# Substitutions in a minibinder against a FeoA-like domain

An arginine on one of the target's helices marks the binding site, which also takes in a neighboring methionine, other arginines and a strand flanked by nonpolar side chains. The target is a ferrous iron transporter FeoA-like domain-containing protein from unclassified Candidatus Altiarchaeales, and the binder is a 67-residue miniprotein. All structures and outcomes here are computed predictions, untested by experiment.

Target sequence: MEISLRELKVGQEGMVTKIVAGGGHGMGHGAAKRLKDMGVRIGKNVRMVASQPIGGPIVIEIDGRRTAIGRGRAAKIYVEV

Starting binder: SRFRIAFDDDDSPAEFASLIRLALREAGATRRVKRPLKGIIAKLSKSTDKDDRRKLMEEAEKLIASQ

In silico complex, binder last:
Amino acid sequence: MEISLRELKVGQEGMVTKIVAGGGHGMGHGAAKRLKDMGVRIGKNVRMVASQPIGGPIVIEIDGRRTAIGRGRAAKIYVEV
Amino acid sequence: SRFRIAFDDDDSPAEFASLIRLALREAGATRRVKRPLKGIIAKLSKSTDKDDRRKLMEEAEKLIASQ
Repeated sequence: MEISLRELKVGQEGMVTKIVAGGGHGMGHGAAKRLKDMGVRIGKNVRMVASQPIGGPIVIEIDGRRTAIGRGRAAKIYVEV
Repeated sequence: SRFRIAFDDDDSPAEFASLIRLALREAGATRRVKRPLKGIIAKLSKSTDKDDRRKLMEEAEKLIASQ
């Protein structure tokens, strides 16, 4: 089942399956490269560390490192659960 | 040892502040970084330049990671 990264529950894990790079919308010139450099890549396991019920930023863990991600970017990342 | 912040260029000042606050909470807040981060949040609310905002967020990331 593929869901948006924002929909992972705290403690839940998923594998990154899709990263939507909008043409200039919400994924600026360095944004996609910055995500890849942080380890957010297709095939990677991700765990939700912190999330809020009504939106806002999240914290995830990939390869033992924590990353805070804004709502706009989190909405463009999809995971298989 | 490493804490990263992946922010959007289109985020509002309130969203930048929320990113910093959540990252600080999850990293564990100390007195040493709280005041400088408050200053960064205030500067973000007044900034009109994308390069300035990016530098401020990178500074915030470094402060949080330094704890």

In the starting model, the binder's short strand pairs with the target backbone at R66 and A68, its first helix lies over target P57 and V59, and its third helix reaches target R34. Substitutions always refer to the binder. Each mutant is compared with the parent sequence, the best design up to that point.

## 1. D9H/D10S/E58D

The predicted effect of D9H/D10S/E58D on binding is strongly unfavorable. In the parent, binder loop residue D9 has no steady contact, D10 grazes target G26, and E58, on the third helix, forms a salt bridge with target R34. The mutant cannot be placed confidently. Removing two acids and shortening a third may weaken attraction to this arginine-rich surface.

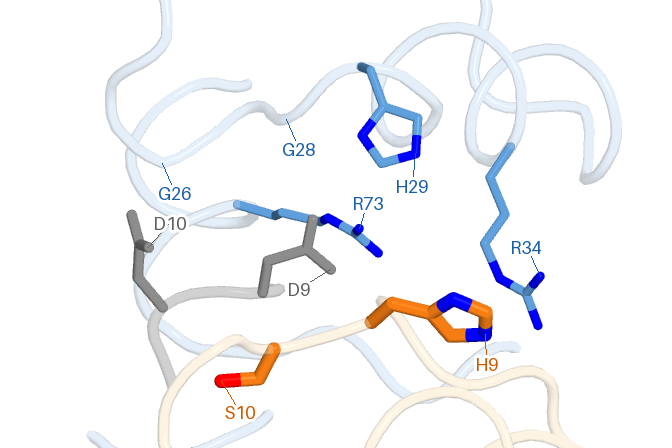
D9H and D10S laid onto the parent's pose near target G26, R34 and R73, with old side chains gray, new ones orange and target residues blue. Each close-up shows one of several predicted models, with close polar atoms joined by dashes; the description keeps to bonds found in a majority of the models.

## 2. F7R/D10V/L19H

Introduced into the binder, F7R/D10V/L19H severely compromises predicted affinity. Binder F7 had made a backbone hydrogen bond to target R73, and L19, on the first helix, had packed against target P57, A68 and I69. No reliable pose emerges. A polar histidine on that greasy patch and added positive charge near R73 are both plausible causes.

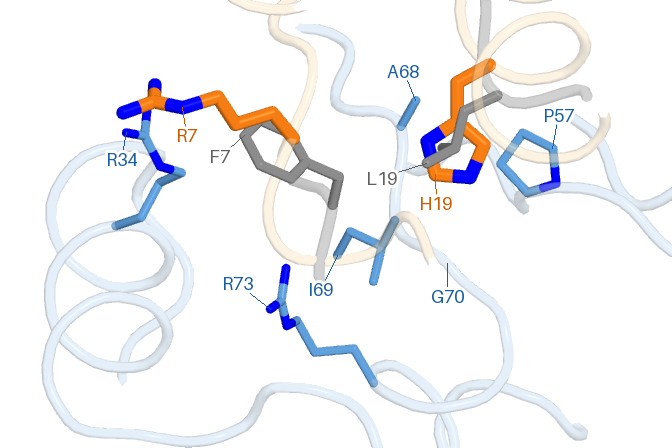
L19H and F7R with target R34, P57, A68, I69 and R73.

## 3. R2G/E58L

R2G/E58L renders the binder stickier toward the target in the model. Binder R2 had pressed against the like-charged target R65, whereas glycine only brushes R65 and R66. L58 gives up the salt bridge to target R34 and scarcely reaches it. Relief of repulsion may outweigh that loss, although neither substitution is isolated. Both enter the parent sequence.

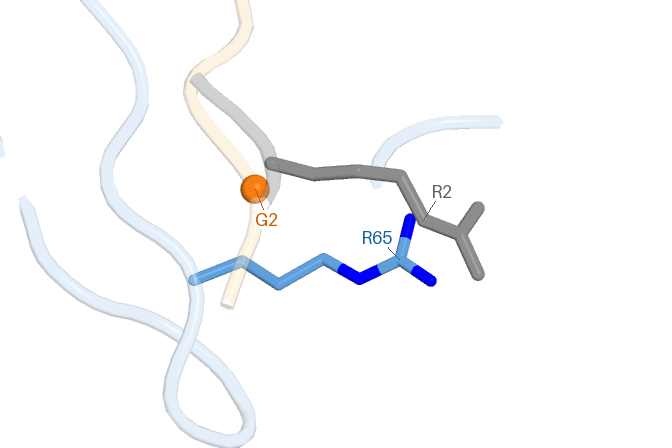
R2G beside target R65.

## 4. A6D/R25Q/E61S

With A6D/R25Q/E61S, predicted binding worsens. Binder A6, just past the strand, had packed on target M38 and I69. Aspartate forms salt bridges with target R34 and R73 and touches L35 and M38, but binder D8 trades its own bridge with R73 for one with target K76. Helical positions 25 and 61 lose faint contacts. The new ion pairs may partly just replace an existing one.

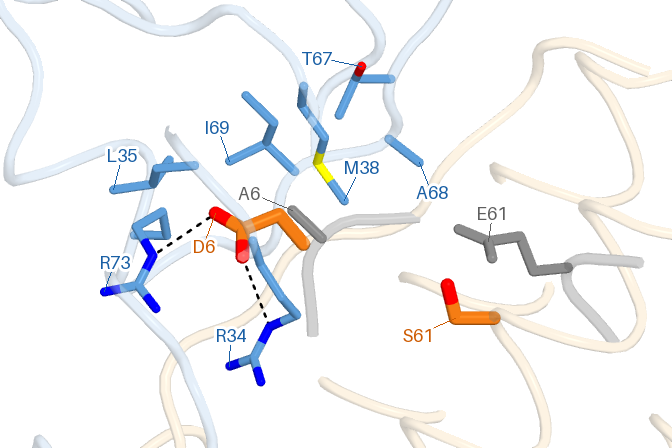
A6D and E61S with target R34, L35, M38 and R73.

## 5. G2K/E15D/S18A

After G2K/E15D/S18A, the binder shows a loss in predicted affinity relative to the parent sequence. K2 puts a positive side chain back against target R65, probably restoring repulsion. On the first helix, D15 gains a contact with target R71, and A18 rests on target P57 as serine did. The three contributions cannot be separated.

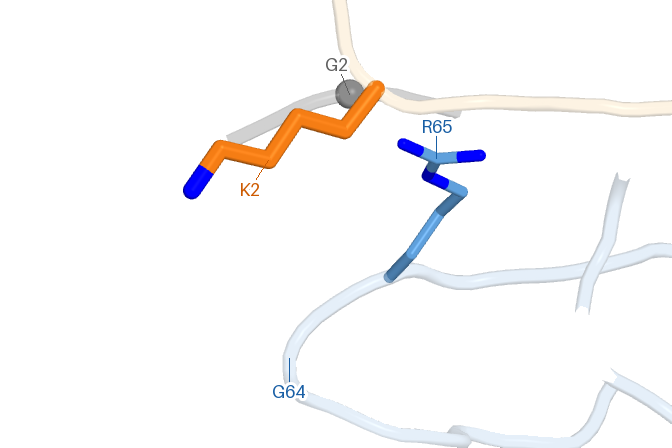
G2K beside target G64 and R65.

## 6. R4M/L22M/E61G

The computed effect of R4M/L22M/E61G on binding is essentially null. Binder M4 keeps the strand's hydrogen bonds to target R66 and A68, which need no particular side chain, and sheds a like-charge encounter with R65. M22 retains target P57 and V59, exchanging I58 for A50 and Q52. G61 makes no steady contact, and binder D8 loses its bridge to target R73. Gains and losses may cancel, and the parent sequence is kept.

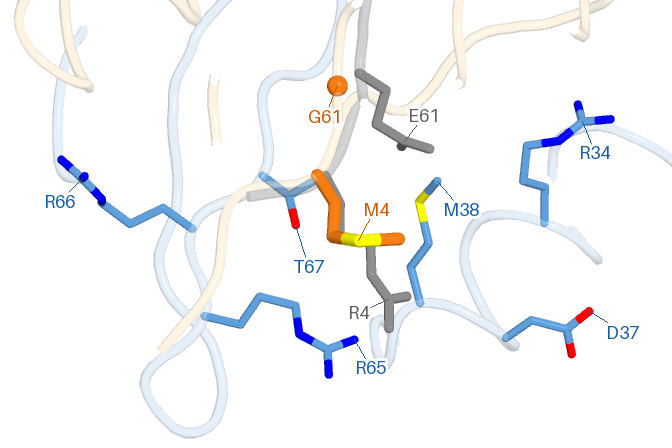
R4M and E61G with target R34, M38, R65 and R66.

## 7. A6L/L22H/L58E

Predicted affinity is roughly conserved with A6L/L22H/L58E. Binder L6 extends alanine's packing to target R34, L35 and R73, while H22 keeps P57 but loses I58 and V59. The restored E58 finds no steady partner. Better filling at position 6 may offset poorer packing at 22. The parent sequence is unchanged.

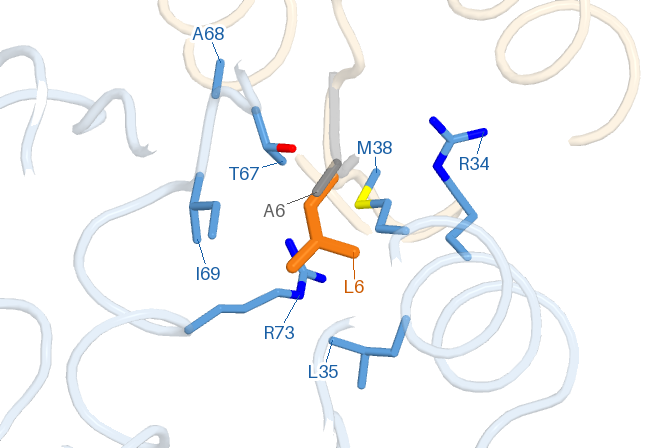
A6L among target R34, L35, M38, I69 and R73.

## 8. D8N/L19K

D8N/L19K leaves the modelled binder much less sticky toward the target, with no convincing pose. Asparagine cannot keep the salt bridge from binder D8 to target R73, and lysine brings a charge to where L19 covered target P57, A68 and I69. Burying that charge would be costly, though either substitution could contribute.

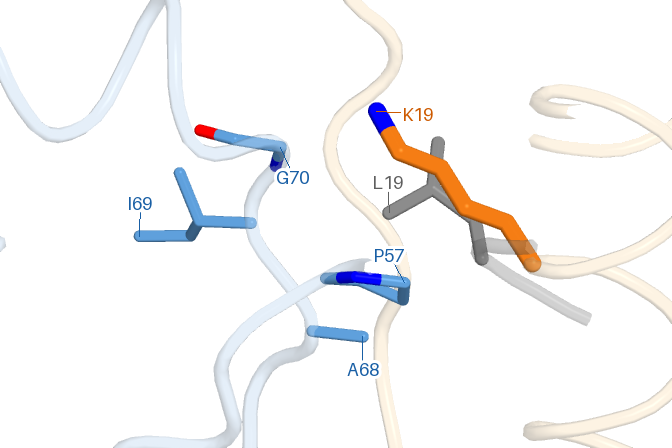
L19K with target P57, A68 and I69.

## 9. A6G/R25Q

For A6G/R25Q, the prediction is that binding worsens. Binder G6 keeps its backbone hydrogen bonds to target A68 and R73 but loses the packing on M38 and I69. Position 25 is marginal before and after. The missing methyl group and a more flexible loop offer a likely explanation, although R25Q also appeared in mutant 4 and cannot be excluded.

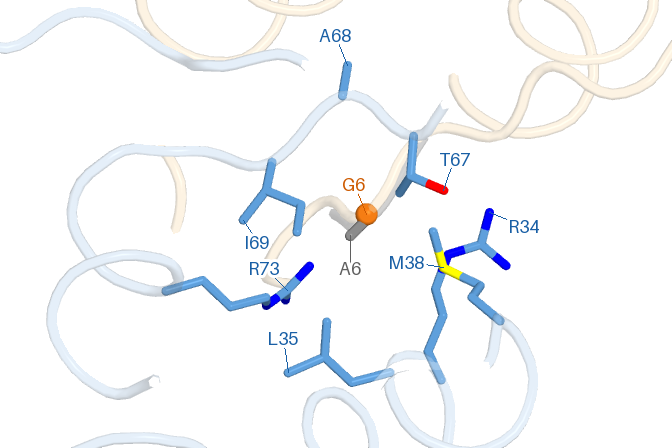
A6G with target M38, A68, I69 and R73.

## 10. E15D/A23G/E26V

After E15D/A23G/E26V, the binder is expected to gain affinity over the parent sequence. Binder E26, on the first helix, had packed on target A50 and V59 and hydrogen-bonded to the backbone of R66. Valine packs on V49, V59 and R66, plausibly a better match for this largely nonpolar surface. D15 and G23 make no steady contacts, while binder F3 now reaches target A68. All three substitutions are carried forward.

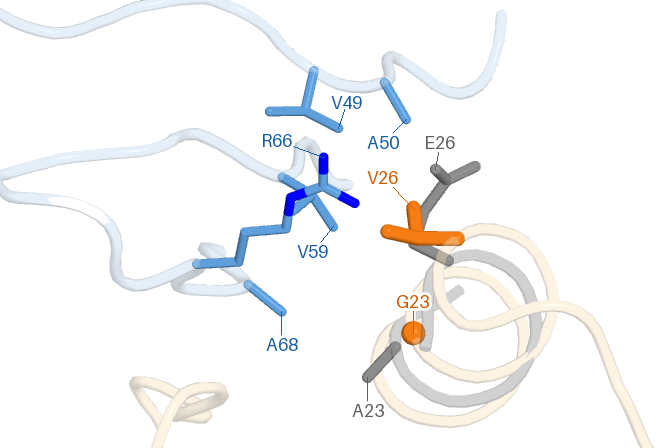
E26V and A23G with target V49, V59, R66 and A68.

## 11. S18A/E61D/L63I

The modelled effect of S18A/E61D/L63I on binding is markedly unfavorable. Binder position 18 still rests on target P57, 61 still grazes M38, and 63 remains without a partner. Elsewhere, binder V26 loses target V49 and R66, but these modest shifts do not explain so large a decline.

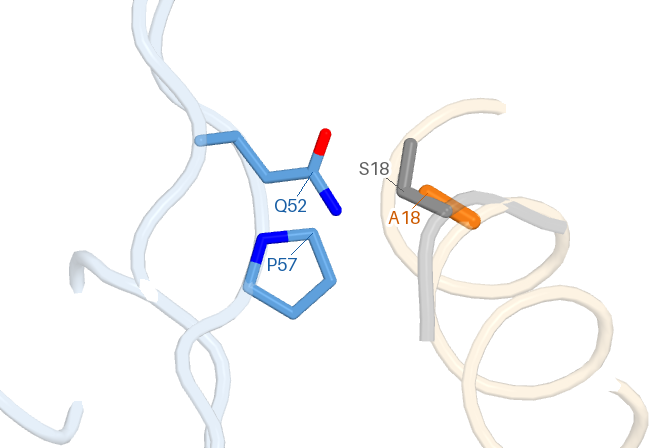
S18A with target Q52 and P57.

## 12. A6L/F7V/L19A

Introducing A6L/F7V/L19A sharply compromises computed affinity. Binder L6 again fills the space by target L35 and M38, but A19 loses A68 and I69 and touches only P57. V7 loses weak contacts, and binder D11 loses a salt bridge to target R73. Since mutant 7 tolerated A6L, suspicion falls on the smaller side chains at 7 and especially 19.

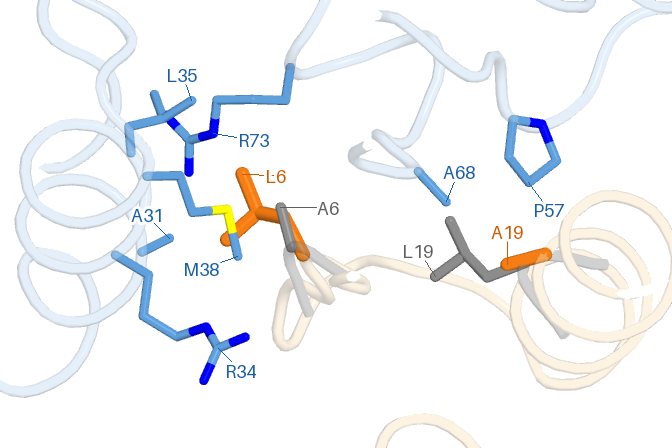
A6L and L19A with target L35, M38, P57 and A68.

## 13. A6E/L24M/P36K

A6E/L24M/P36K is predicted to make the binder stickier toward the target. Binder E6 keeps alanine's packing on target L35 and M38 and the backbone bond to A68, and adds salt bridges to R34 and R73. Aspartate made both bridges in mutant 4 without an overall gain, so glutamate's extra reach may matter. Helical residues M24 and K36 have no steady target contact but could affect the fold. All three join the parent sequence.

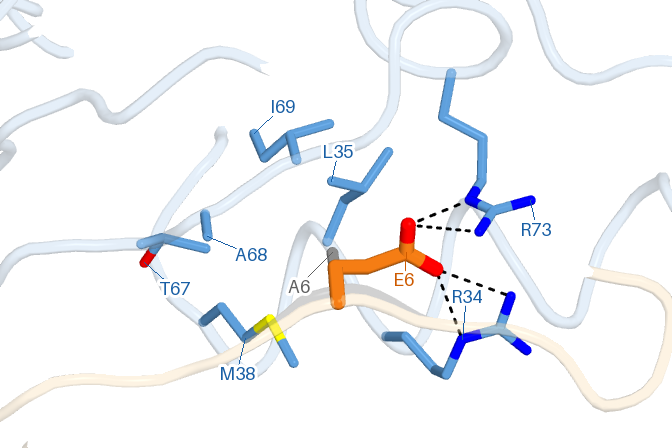
A6E among target R34, L35, M38 and R73.

## 14. D9P/S18A

With D9P/S18A, modelled binding worsens. Binder position 9 has no steady contact in either form, and 18 stays on target P57. However, the salt bridges from binder D8 to target R34 and from D11 to R73 disappear, perhaps because proline reshapes the loop. S18A also recurs from mutants 5 and 11 and may share responsibility.

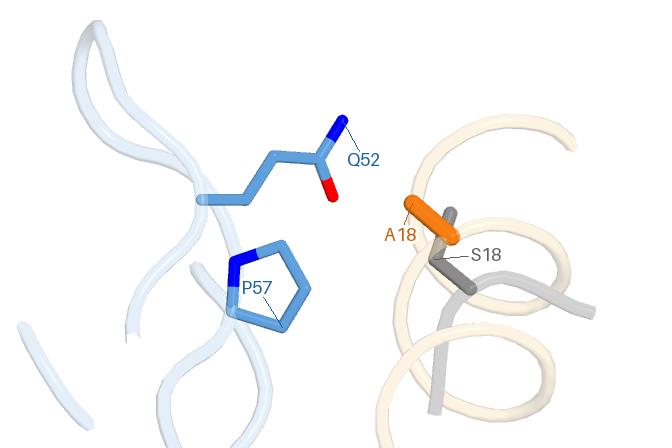
S18A beside target Q52 and P57.

## 15. E6R/D11A/V26I

After E6R/D11A/V26I, the binder shows a large loss in predicted affinity, and its placement is uncertain. Binder E6 had bridged target R34 and R73, and D11 had paired with R73. Removing both acids and setting an arginine between two others probably turns attraction into repulsion. The swap at V26, which lay on target V49 and V59, is chemically milder.

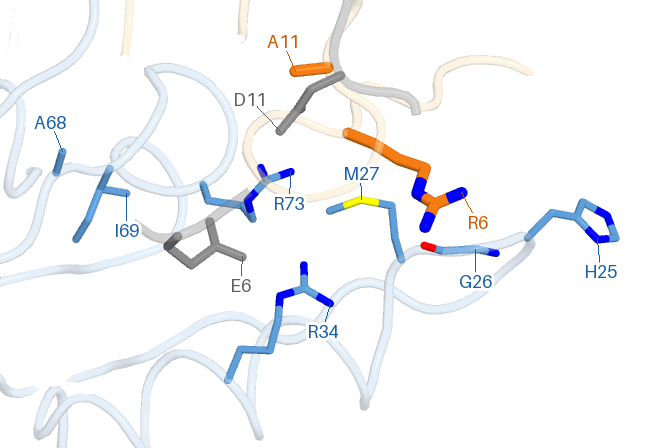
E6R and D11A laid onto the parent's pose near target R34 and R73.

## 16. F3H/I5V

F3H/I5V has a strongly unfavorable predicted effect, and no dependable pose is found. On the binder's strand, F3 had covered target V59, R66 and A68, and I5 had packed on A68. A more polar ring and a smaller aliphatic group may together leave the paired strands poorly supported.

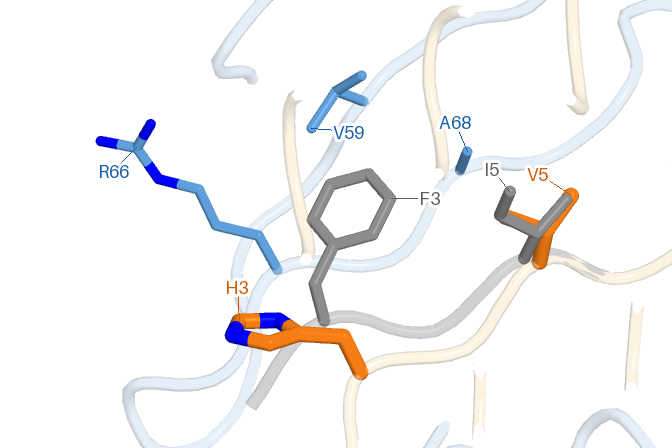
F3H and I5V with target V59, R66 and A68.

## 17. G23A/R32E/K55R

Built into the binder, G23A/R32E/K55R compromises expected affinity. Binder A23 grazes target A68, while F3 and I5 lose their packing on it and D8 loses its bridge to target R34. Helical positions 32 and 55 have no steady contact before or after. The restored methyl group may crowd the strand, though it is not tested alone.

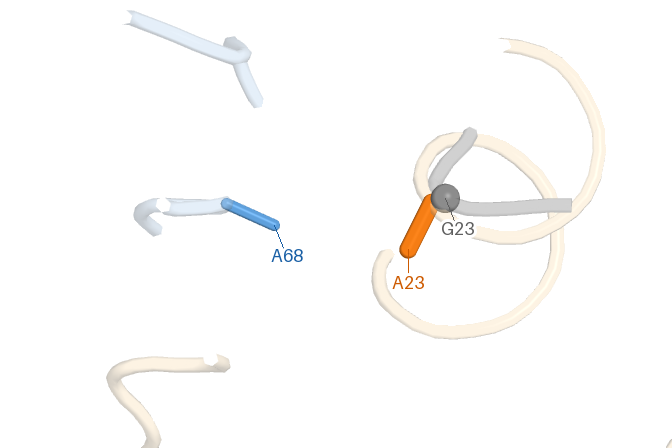
G23A beside target A68.

## 18. I5Y/E6D/D10V

I5Y/E6D/D10V renders the binder far less sticky in the prediction. Binder Y5 still packs on target A68 and gains a backbone hydrogen bond to R34, and position 10 remains without a partner. The shorter D6 keeps the salt bridge to target R73 but loses R34 and L35. Binder D8 and D11 lose their bridges too, suggesting a displaced loop that a new bridge from E61 to R34 cannot make up for.

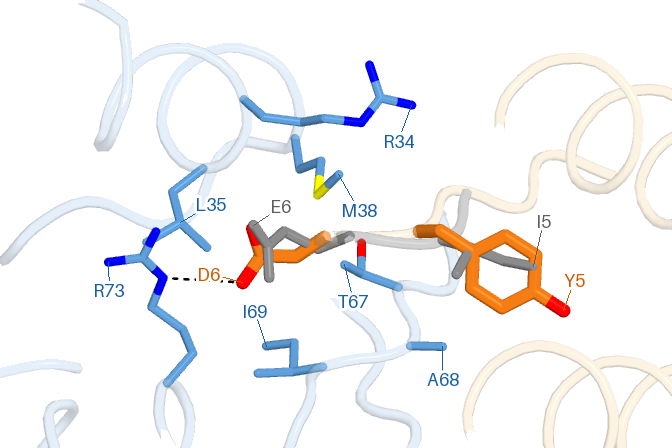
E6D and I5Y with target R34, L35, M38, A68 and R73.

## 19. F3M/F7L/L19F

For F3M/F7L/L19F, computed binding worsens greatly, leaving no credible pose. Binder F3 and L19 had both packed around target A68, and F7 had made a backbone hydrogen bond to R34. All three positions stay hydrophobic, so shape probably matters, whether at the interface or within the binder's core.

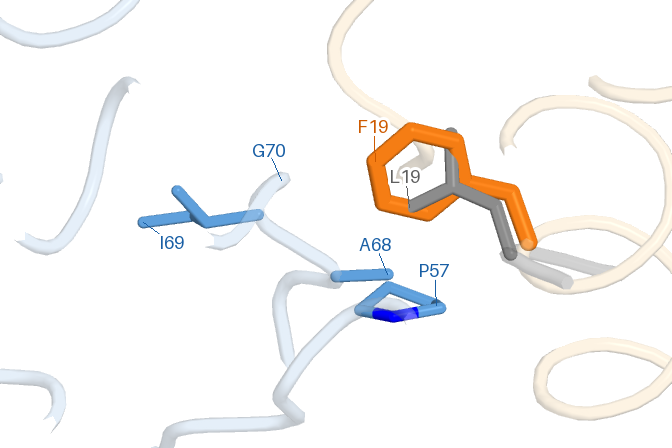
L19F with target P57, A68 and I69.

## What the predictions favor

The best design is mutant 13, which carries R2G/A6E/E15D/A23G/L24M/E26V/P36K/E58L. It is predicted to bind far better than the starting design, with a confidently modelled interface.

Final binder: SGFRIEFDDDDSPADFASLIRLGMRVAGATRRVKRKLKGIIAKLSKSTDKDDRRKLMLEAEKLIASQ

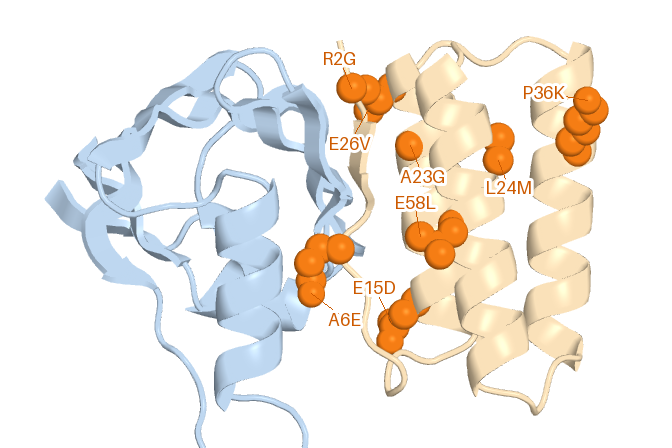
The final complex, with the target pale blue, the binder pale orange and side chains that differ from the start as orange spheres.

The predictions favor a binder strand that pairs with target R66 and A68, backed by F3 and I5, with glycine rather than a positive residue at position 2 near target R65. The following loop does best when acidic. Glutamate at 6 packs on target L35 and M38 while bridging R34 and R73, supported by D8 and D11.

On the first helix, the models favor leucine at 19 over target P57, A68 and I69, nonpolar side chains at 22 and 26 over V59, serine at 18 and room at 23. Positions 4 and 22 appear to tolerate some variation.

The changes to avoid are positive charge facing the target's arginines, loss of the loop's acids, and replacement of F3, F7 or L19. Because every mutant combines substitutions, these preferences remain inferences.